# Mutating a minibinder against a DinB-like domain-containing protein

The binder covered a largely hydrophobic helix on its target, a DinB-like domain-containing protein, along with neighbouring loops and a rim of arginines. Every structure here was a computer model, and the effects on binding were predicted from those models rather than measured.

Target sequence: MTRQQRHWQAIEQQKTEVLRRLEALTPTQAQQGDWSAAQVAYHLMRAEELLPAPPDGSSTRRKPVFYVGCALLRAAVSIPSKAREEPRGDLPLSELKARWAASRETLQATLATAAPGERVAQHPVFGALDAESYLRMLEAHLTYHLKRWPA

Starting binder, 90 residues: QDLIGMSPEELIERLRDQDNGADFVLAVIRERDDDDWAEEIIAYLERLIDGDDPEASEDARRLLIRLFFRLIRDEADEDASFFFFDDDDQ

The predicted pose of the binder on its target:
């Protein structure tokens, strides 16, 4: 099993776990912490909607910040940041599930045709990411929020 | 400095012992232009974070944070508020 396939399986398992945690919450539990569980799940789904980018013929190269950033994410290390608008936390669970599934289906189709080193996503800090790098970043990002899950 | 012959462990010890150790690790990563070397350094730090020594774990976390901020300042300081880990992306 390739590294890319391993990362894909991991993010599928992580998405399933996020949705399981949402389905299990009472209304009170859903509102604890800086971000409610619904807001965290929306944030995770939205990243997967926003980061994909069409191939542009360029080859990608991992920046040094990619390795450090993914390690910080996997270790669940909180980095100080400027306050931003709250993400949506009121999206119905059925809509969240449908949009996340659609995003994953589109990504799977992209992965089936992407050439080695071809850009499949653009990250504001990590830059252009090929399929393996993007899946690795998604896994690290999901790991971060699963470890820091509001509750 | 002769950074080419150092092991990941030696680089990390250098990082702990010097005020600008992050610059040494960064210079090695950039000089090698080799994903395997970056992977080895990061894997070593992650083993310390996950290990049984709380002081080593905390030190490794601080080292990663220093490296991260150093890299962000060098490469793109505009949208530093988009440190993506604690904030909504835009």
């Amino acid at each position: 099993m390739t590294r890319q396939q391993r990362h894909w399986q991991a993010i599928e398992q992580q998405k399933t776990e996020v949705l399981r945690r949402l389905e299990a919450l009472t209304p009170t539990q859903a509102q604890q912490g800086d971000w409610s569980a619904a807001q965290v799940a929306y944030h995770l789904m939205r990243a997967e909607e926003l980061l994909p980018a069409p191939p542009d013929g360029s080859s990608t190269r991992r920046k040094p910040v990619f390795y450090v950033g993914c390690a910080l994410l996997r270790a669940a290390v909180s980095i100080p940041s400027k306050a931003r608008e709250e993400p949506r936390g009121d999206l119905p669970l059925s809509e969240l599930k449908a949009r996340w599934a659609a995003s994953r289906e589109t990504l799977q189709a992209t992965l089936a045709t992407a050439a080695p080193g071809e850009r499949v996503a653009q990250h504001p800090v990590f830059g252009a990411l090929d399929a393996e790098s993007y899946l690795r970043m998604l896994e690290a990002h999901l790991t971060y929020h699963l470890k820091r899950w509001p509750a | 400095q002769d950074l080419i012959g150092m092991s990941p462990e030696e680089l990390i010890e250098r990082l702990r012992d010097q005020d600008n150790g992050a610059d040494f690790v960064l210079a090695v990563i950039r000089e090698r232009d080799d994903d395997d070397w970056a992977e080895e350094i990061i894997a070593y730090l992650e083993r310390l974070i996950d290990g049984d020594d709380p002081e080593a774990s905390e030190d490794a976390r601080r080292l990663l944070i220093r490296l991260f901020f150093r890299l962000i300042r060098d490469e793109a300081d505009e949208d530093a508020s988009f440190f993506f880990f604690d904030d909504d992306d835009q």

The binder's third and fourth helices lay along target P64 to I79. Its E39 formed salt bridges with target R62 and R136, its E46 paired with target R74, and its aromatic, acidic tail reached toward target W35 and Y144. Below, target residues are labelled as such, and all others are the binder's. Each candidate was made from the template, the best design up to that point.

## 1. F69S, L71Q and F84Y

In this variant, predicted recognition of the target was poorer. On the fourth helix, S69 lost target I79, while Q71 kept target P64 and V65 but lost target V68. In the tail, Y84 left target H123. More polar side chains probably suited this surface less well, though no mutation could be blamed alone. The starting design remained the template.

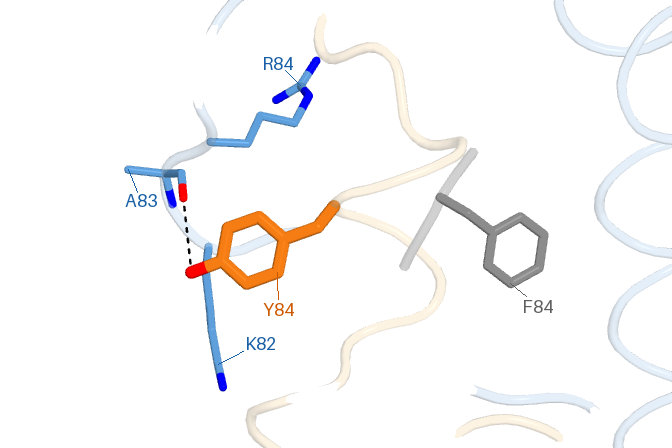
F84Y near target K82, A83 and R84, with the old side chain gray, the new one orange and target residues blue. Throughout, dashed lines are the polar contacts of just the one model drawn; the discussion ignores those that don't recur across predictions.

## 2. E46R, L64A and F69S

With these mutations, the binder was predicted to hold the target far less firmly, and they were dropped. The variant could not be placed reliably, so only the old contacts offered clues. E46R reversed a charge facing target R74, L64A shortened a side chain resting on target A71 and L72, and F69S removed the ring against target I79.

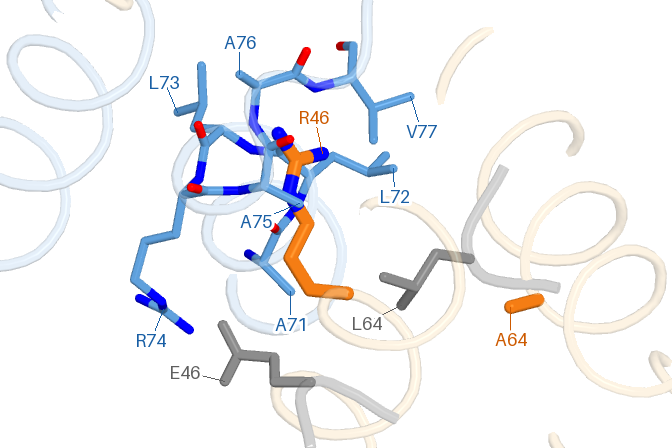
L64A and E46R, laid onto the template's pose beside target A71, L72 and R74.

## 3. L64R, I72M and F85T

Together, these changes sharply decreased the binder's predicted affinity. R64 kept target L72 but lost target A71, and T85 gave up target L72, L73 and I79. M72 settled against target V65 and V125, but the binder shifted, parting E39 from target R62. Placing a charge against the hydrophobic helix may have been costly. The template stood.

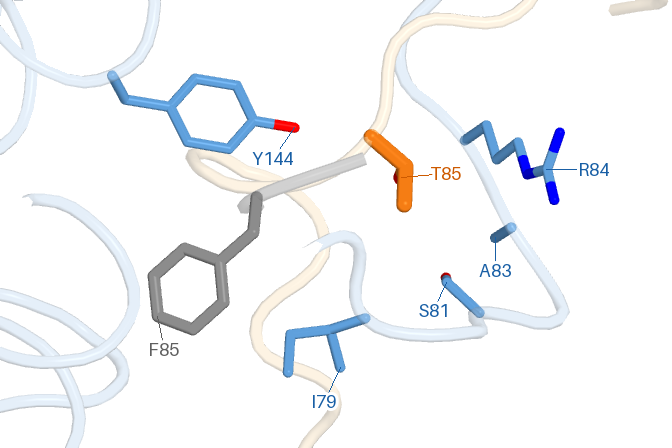
F85T, with target I79, S81, R84 and Y144.

## 4. L64V, F85M and D88V

This combination left predicted binding about where it was. The binder shifted, V64 retained only target L72, M85 had no lasting partner, and V88 lost the aspartate's contact with target W35. The contacts did not explain why these losses were tolerated, although valine at least kept position 64 hydrophobic. None was carried forward.

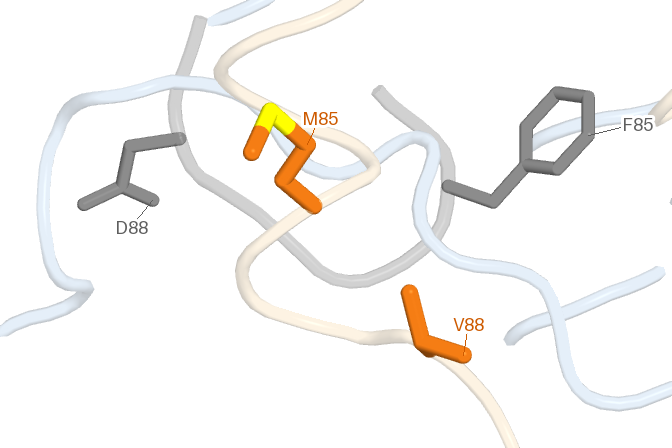
F85M and D88V, with no target residue near enough to be drawn.

## 5. I42R, E46K and F83L

This variant was expected to bind far less tightly than the template, and was set aside. On the third helix, I42 had rested on target Y67 and V68; R42 instead met target A71 and brought positive charge close to target R74 and R136. K46 lost the salt bridge to target R74. Repulsion plausibly shifted the binder, outweighing the new contact between L83 and target P124.

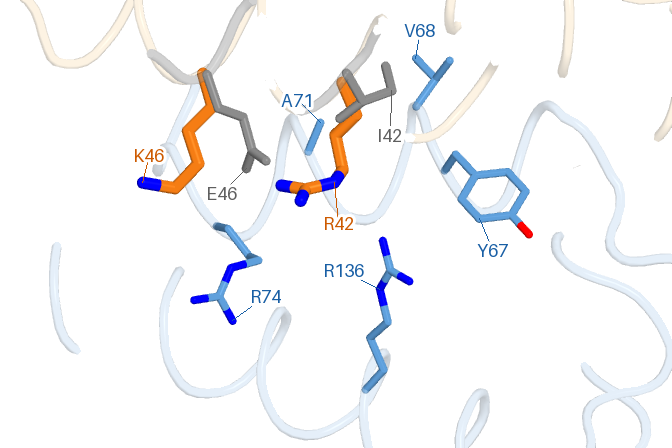
I42R and E46K, with target Y67, A71, R74 and R136.

## 6. F68L and D89N

For this pair, the computed consequence was improved binding. L68, on the fourth helix, kept target V68 and L72 but no longer reached target V65 and G69. Position 89 had no stable partner before or after. Elsewhere, D35 traded a hydrogen bond to target Y67 for a salt bridge with target R61. These contacts did not clearly explain the gain. Both mutations entered the template.

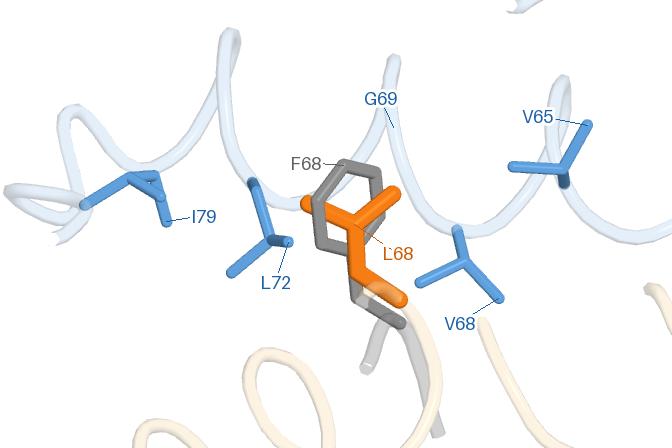
F68L among target V65, V68, G69 and L72.

## 7. D86E

In the D86E variant, modelled recognition of the target was intact. The tail aspartate had only grazed target R88, and the longer glutamate approached the like charge of target E86. New packing of A80 and F84 on target V125 may have offset both this and the lost bridge from D35 to target R61. The template kept D86.

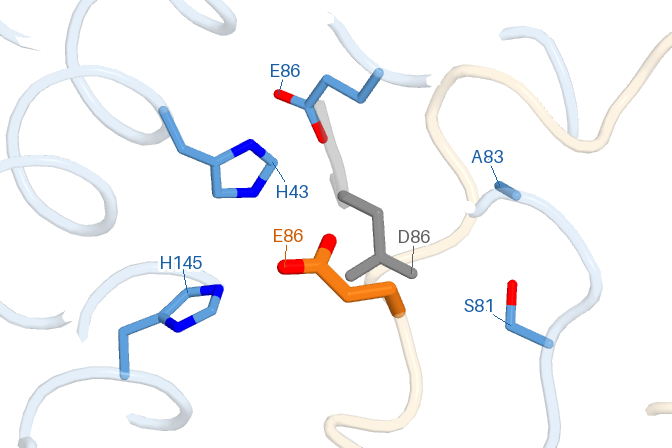
Binder D86E near target H43, E86 and H145.

## 8. I42V

With I42V, the binder was predicted to hold the target more firmly. Valine preserved the contacts with target Y67 and V68 and added target A71, while A38 regained target Y67. Trimming a methyl group perhaps let the third helix sit more snugly, even though D35 lost its bridge to target R61. This became the template.

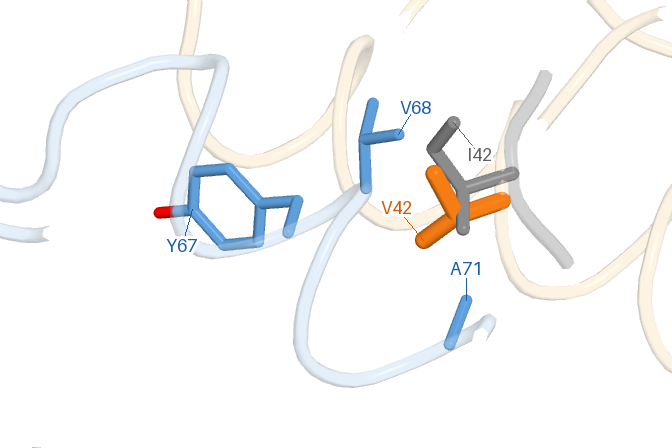
I42V against target Y67, V68 and A71.

## 9. R61W

Within the binder, R61W greatly decreased computed affinity and was discarded. Arginine and tryptophan both leaned on target V77 from the fourth helix, so the local contacts did not explain the drop. Farther away, F83 lost target P87 and F84 lost target H141, suggesting a disturbed tail.

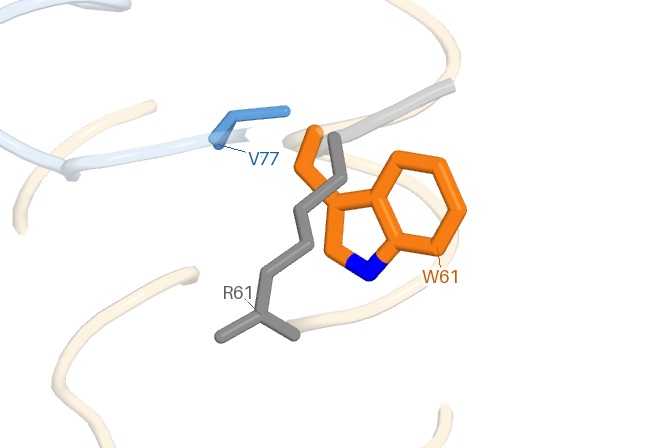
Binder R61W beside target V77.

## 10. D35Q, V42W and D86E

This set badly impaired predicted binding. Q35 still touched target Y67, W42 kept the valine's partners, and E86 merely brushed target S78 and I79. A38, however, lost target Y67. Since D86E alone had been neutral on an earlier template, suspicion fell on the bulk of W42 or the charge removed at 35. The template was unchanged.

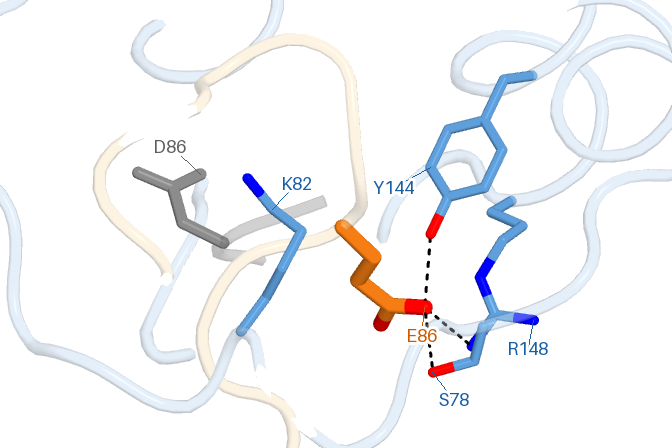
D86E, with target S78, K82, Y144 and R148.

## 11. D35E, L68F and D88V

This variant was expected to bind more tightly than the template. E35 left target Y67 to form a salt bridge with target R61 and a hydrogen bond to the backbone of target R62, and the D33 backbone also engaged target R61. Where leucine had touched only target L72, the restored F68 also covered target V65, V68, G69 and I79. Previously unengaged, position 88 now lay on target W35 and V40.

All three were carried forward, with no way to divide the credit. Leucine at 68 had itself been part of an earlier gain, and V88 had found no partner in candidate 4, so context probably mattered.

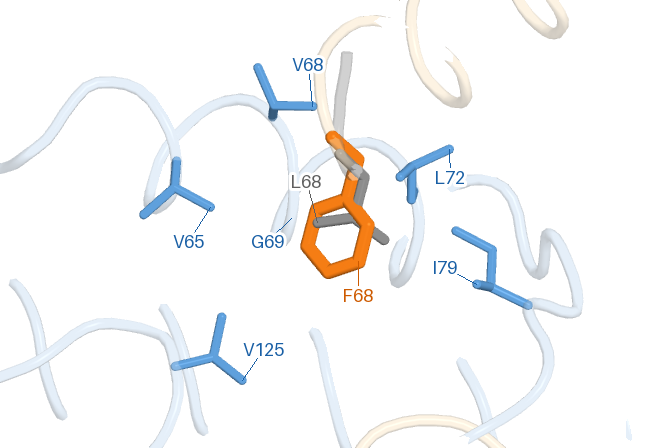
L68F among target V65, V68, G69, L72 and I79.

## 12. L67F

For L67F, the computed consequence was much weaker binding. Both side chains met target V68 from the fourth helix, and A38 gained target P64, so the contacts showed no obvious cause. The rigid ring may have fitted poorly in the leucine's space. L67 stayed.

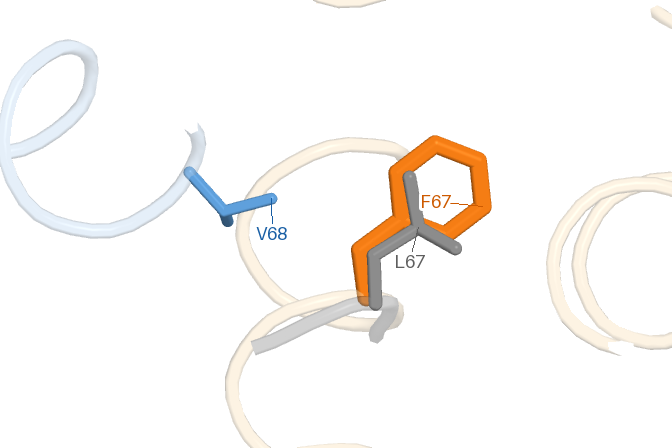
L67F beside target V68.

## 13. D33W, F85L and D86Y

In this variant, predicted recognition was far poorer. Loop residue D33 had bonded to target R61, whereas W33 lay on target P64. L85 moved from target L73 and I79 to target H123 and H141, and Y86 took over the vacated patch, abandoning target W35 and H145. The binder shifted, and E35 lost its salt bridge. The new packing apparently could not replace the acids' interactions, and the template stood.

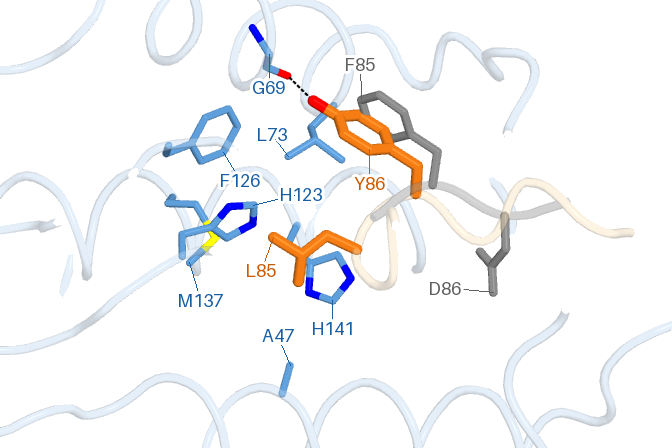
D86Y and F85L, with target G69, L73, H123 and H141.

## 14. D79W

With D79W, the modelled binder held the target much less firmly. This loop position was peripheral either way: aspartate skimmed target R84, and tryptophan skimmed target P124 and V125. The large ring thus gained little burial, while E35 lost its bridge to target R61, a possible indirect cost. D79 was retained.

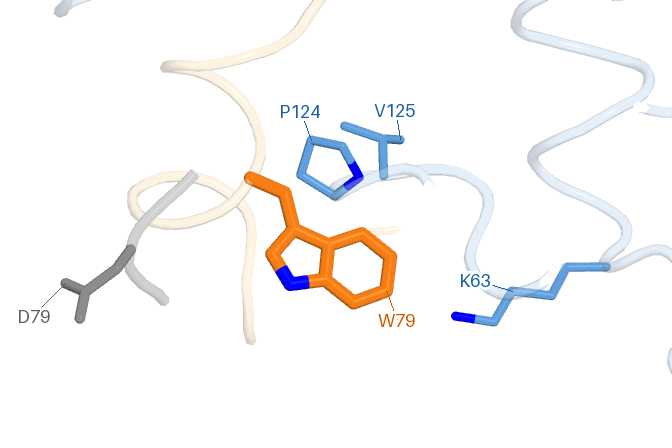
D79W near target K63, P124 and V125.

## 15. E35S and E39T

These third-helix changes decreased predicted affinity and were not kept. S35 lay on target Y67 instead of reaching target R61 and R62, and T39 lost the salt bridge with target R136. The binder also shifted. Short, neutral side chains presumably lacked both the reach and the charge for this arginine-rich rim.

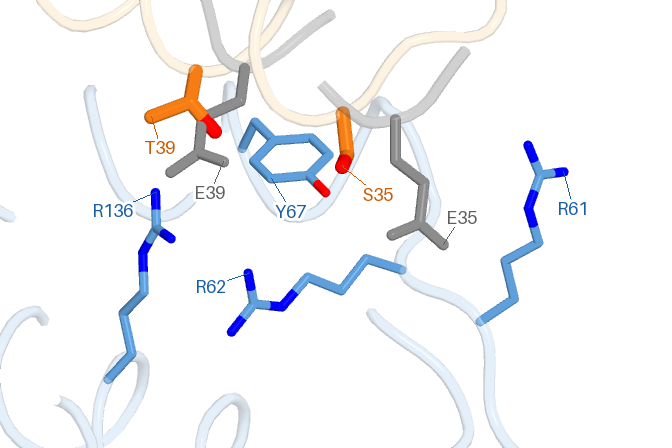
E35S and E39T, with target R61, R62, Y67 and R136.

## 16. L71K, D79R and F85L

This trio severely impaired computed binding. K71 lost target V68, as glutamine had earlier; R79 found no regular partner; and L85 let go of target L73 and I79. Links from D33 and E35 to target R61 also broke. Lost packing and added positive charge could both have contributed. The template stayed.

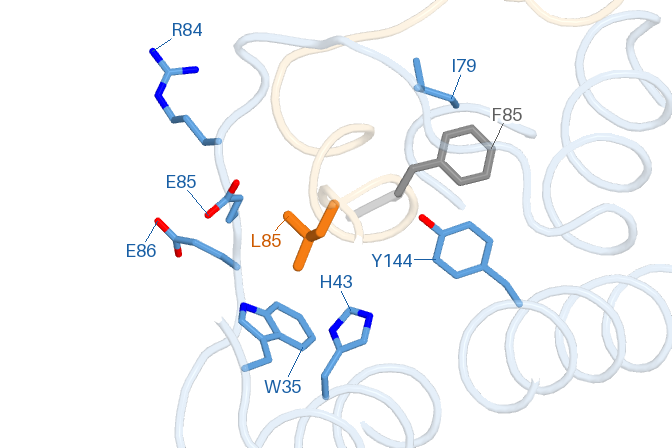
F85L, with target W35, I79, R84 and Y144.

## 17. I29S

The I29S variant was expected to bind far less tightly than the template. From the second helix, isoleucine had rested on target P64, a contact serine did not maintain. The binder shifted, W37 and A38 moved onto that proline, and E35 left target R61 for target Y67. This small hydrophobic contact probably helped position the nearby acids. I29 was kept.

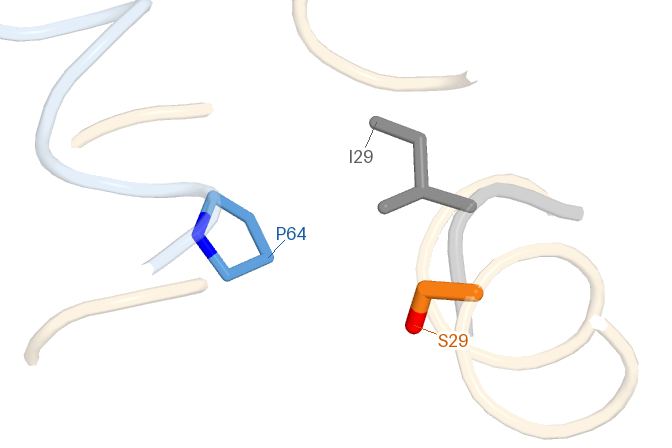
I29S beside target P64.

## What the target wanted

Candidate 11 was the best design overall, with predicted binding far better than at the start. It carried D35E, I42V, D88V and D89N, with position 68 back to phenylalanine.

Final sequence: QDLIGMSPEELIERLRDQDNGADFVLAVIRERDDEDWAEEIVAYLERLIDGDDPEASEDARRLLIRLFFRLIRDEADEDASFFFFDDVNQ

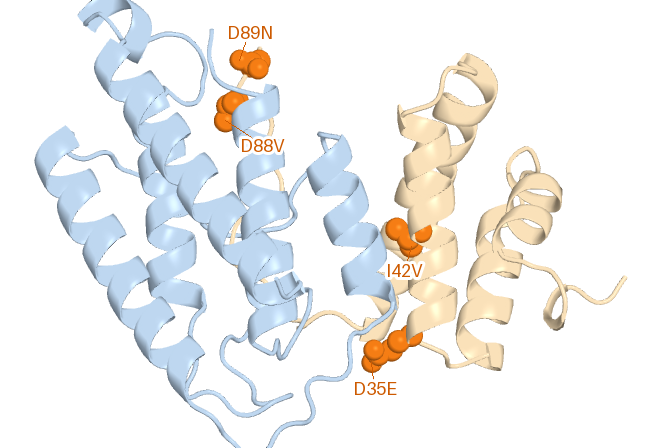
The final complex, with the target pale blue, the binder pale orange and side chains that differ from the start as orange spheres.

The predictions favored a closely fitted hydrophobic face over target P64 to I79, built from I29, V42, L64, L67, F68, F69 and L71. Single mutations gave the clearest evidence: isoleucine over serine at 29, valine over isoleucine at 42, and leucine over phenylalanine at 67.

Around that face they favored acids, with D33 and E35 at target R61, E39 at target R136, and E46 at target R74, although these were only changed in combinations. The final tail placed F85 on target L73 and I79, D86 at target H145, and V88 on target W35 and V40, but its contacts varied between models and were a less certain guide.

The changes to avoid, on these predictions, were new positive charges near the target's arginines, polar residues in the hydrophobic face, and bulky rings at binder positions 61, 67 and 79, and possibly 42.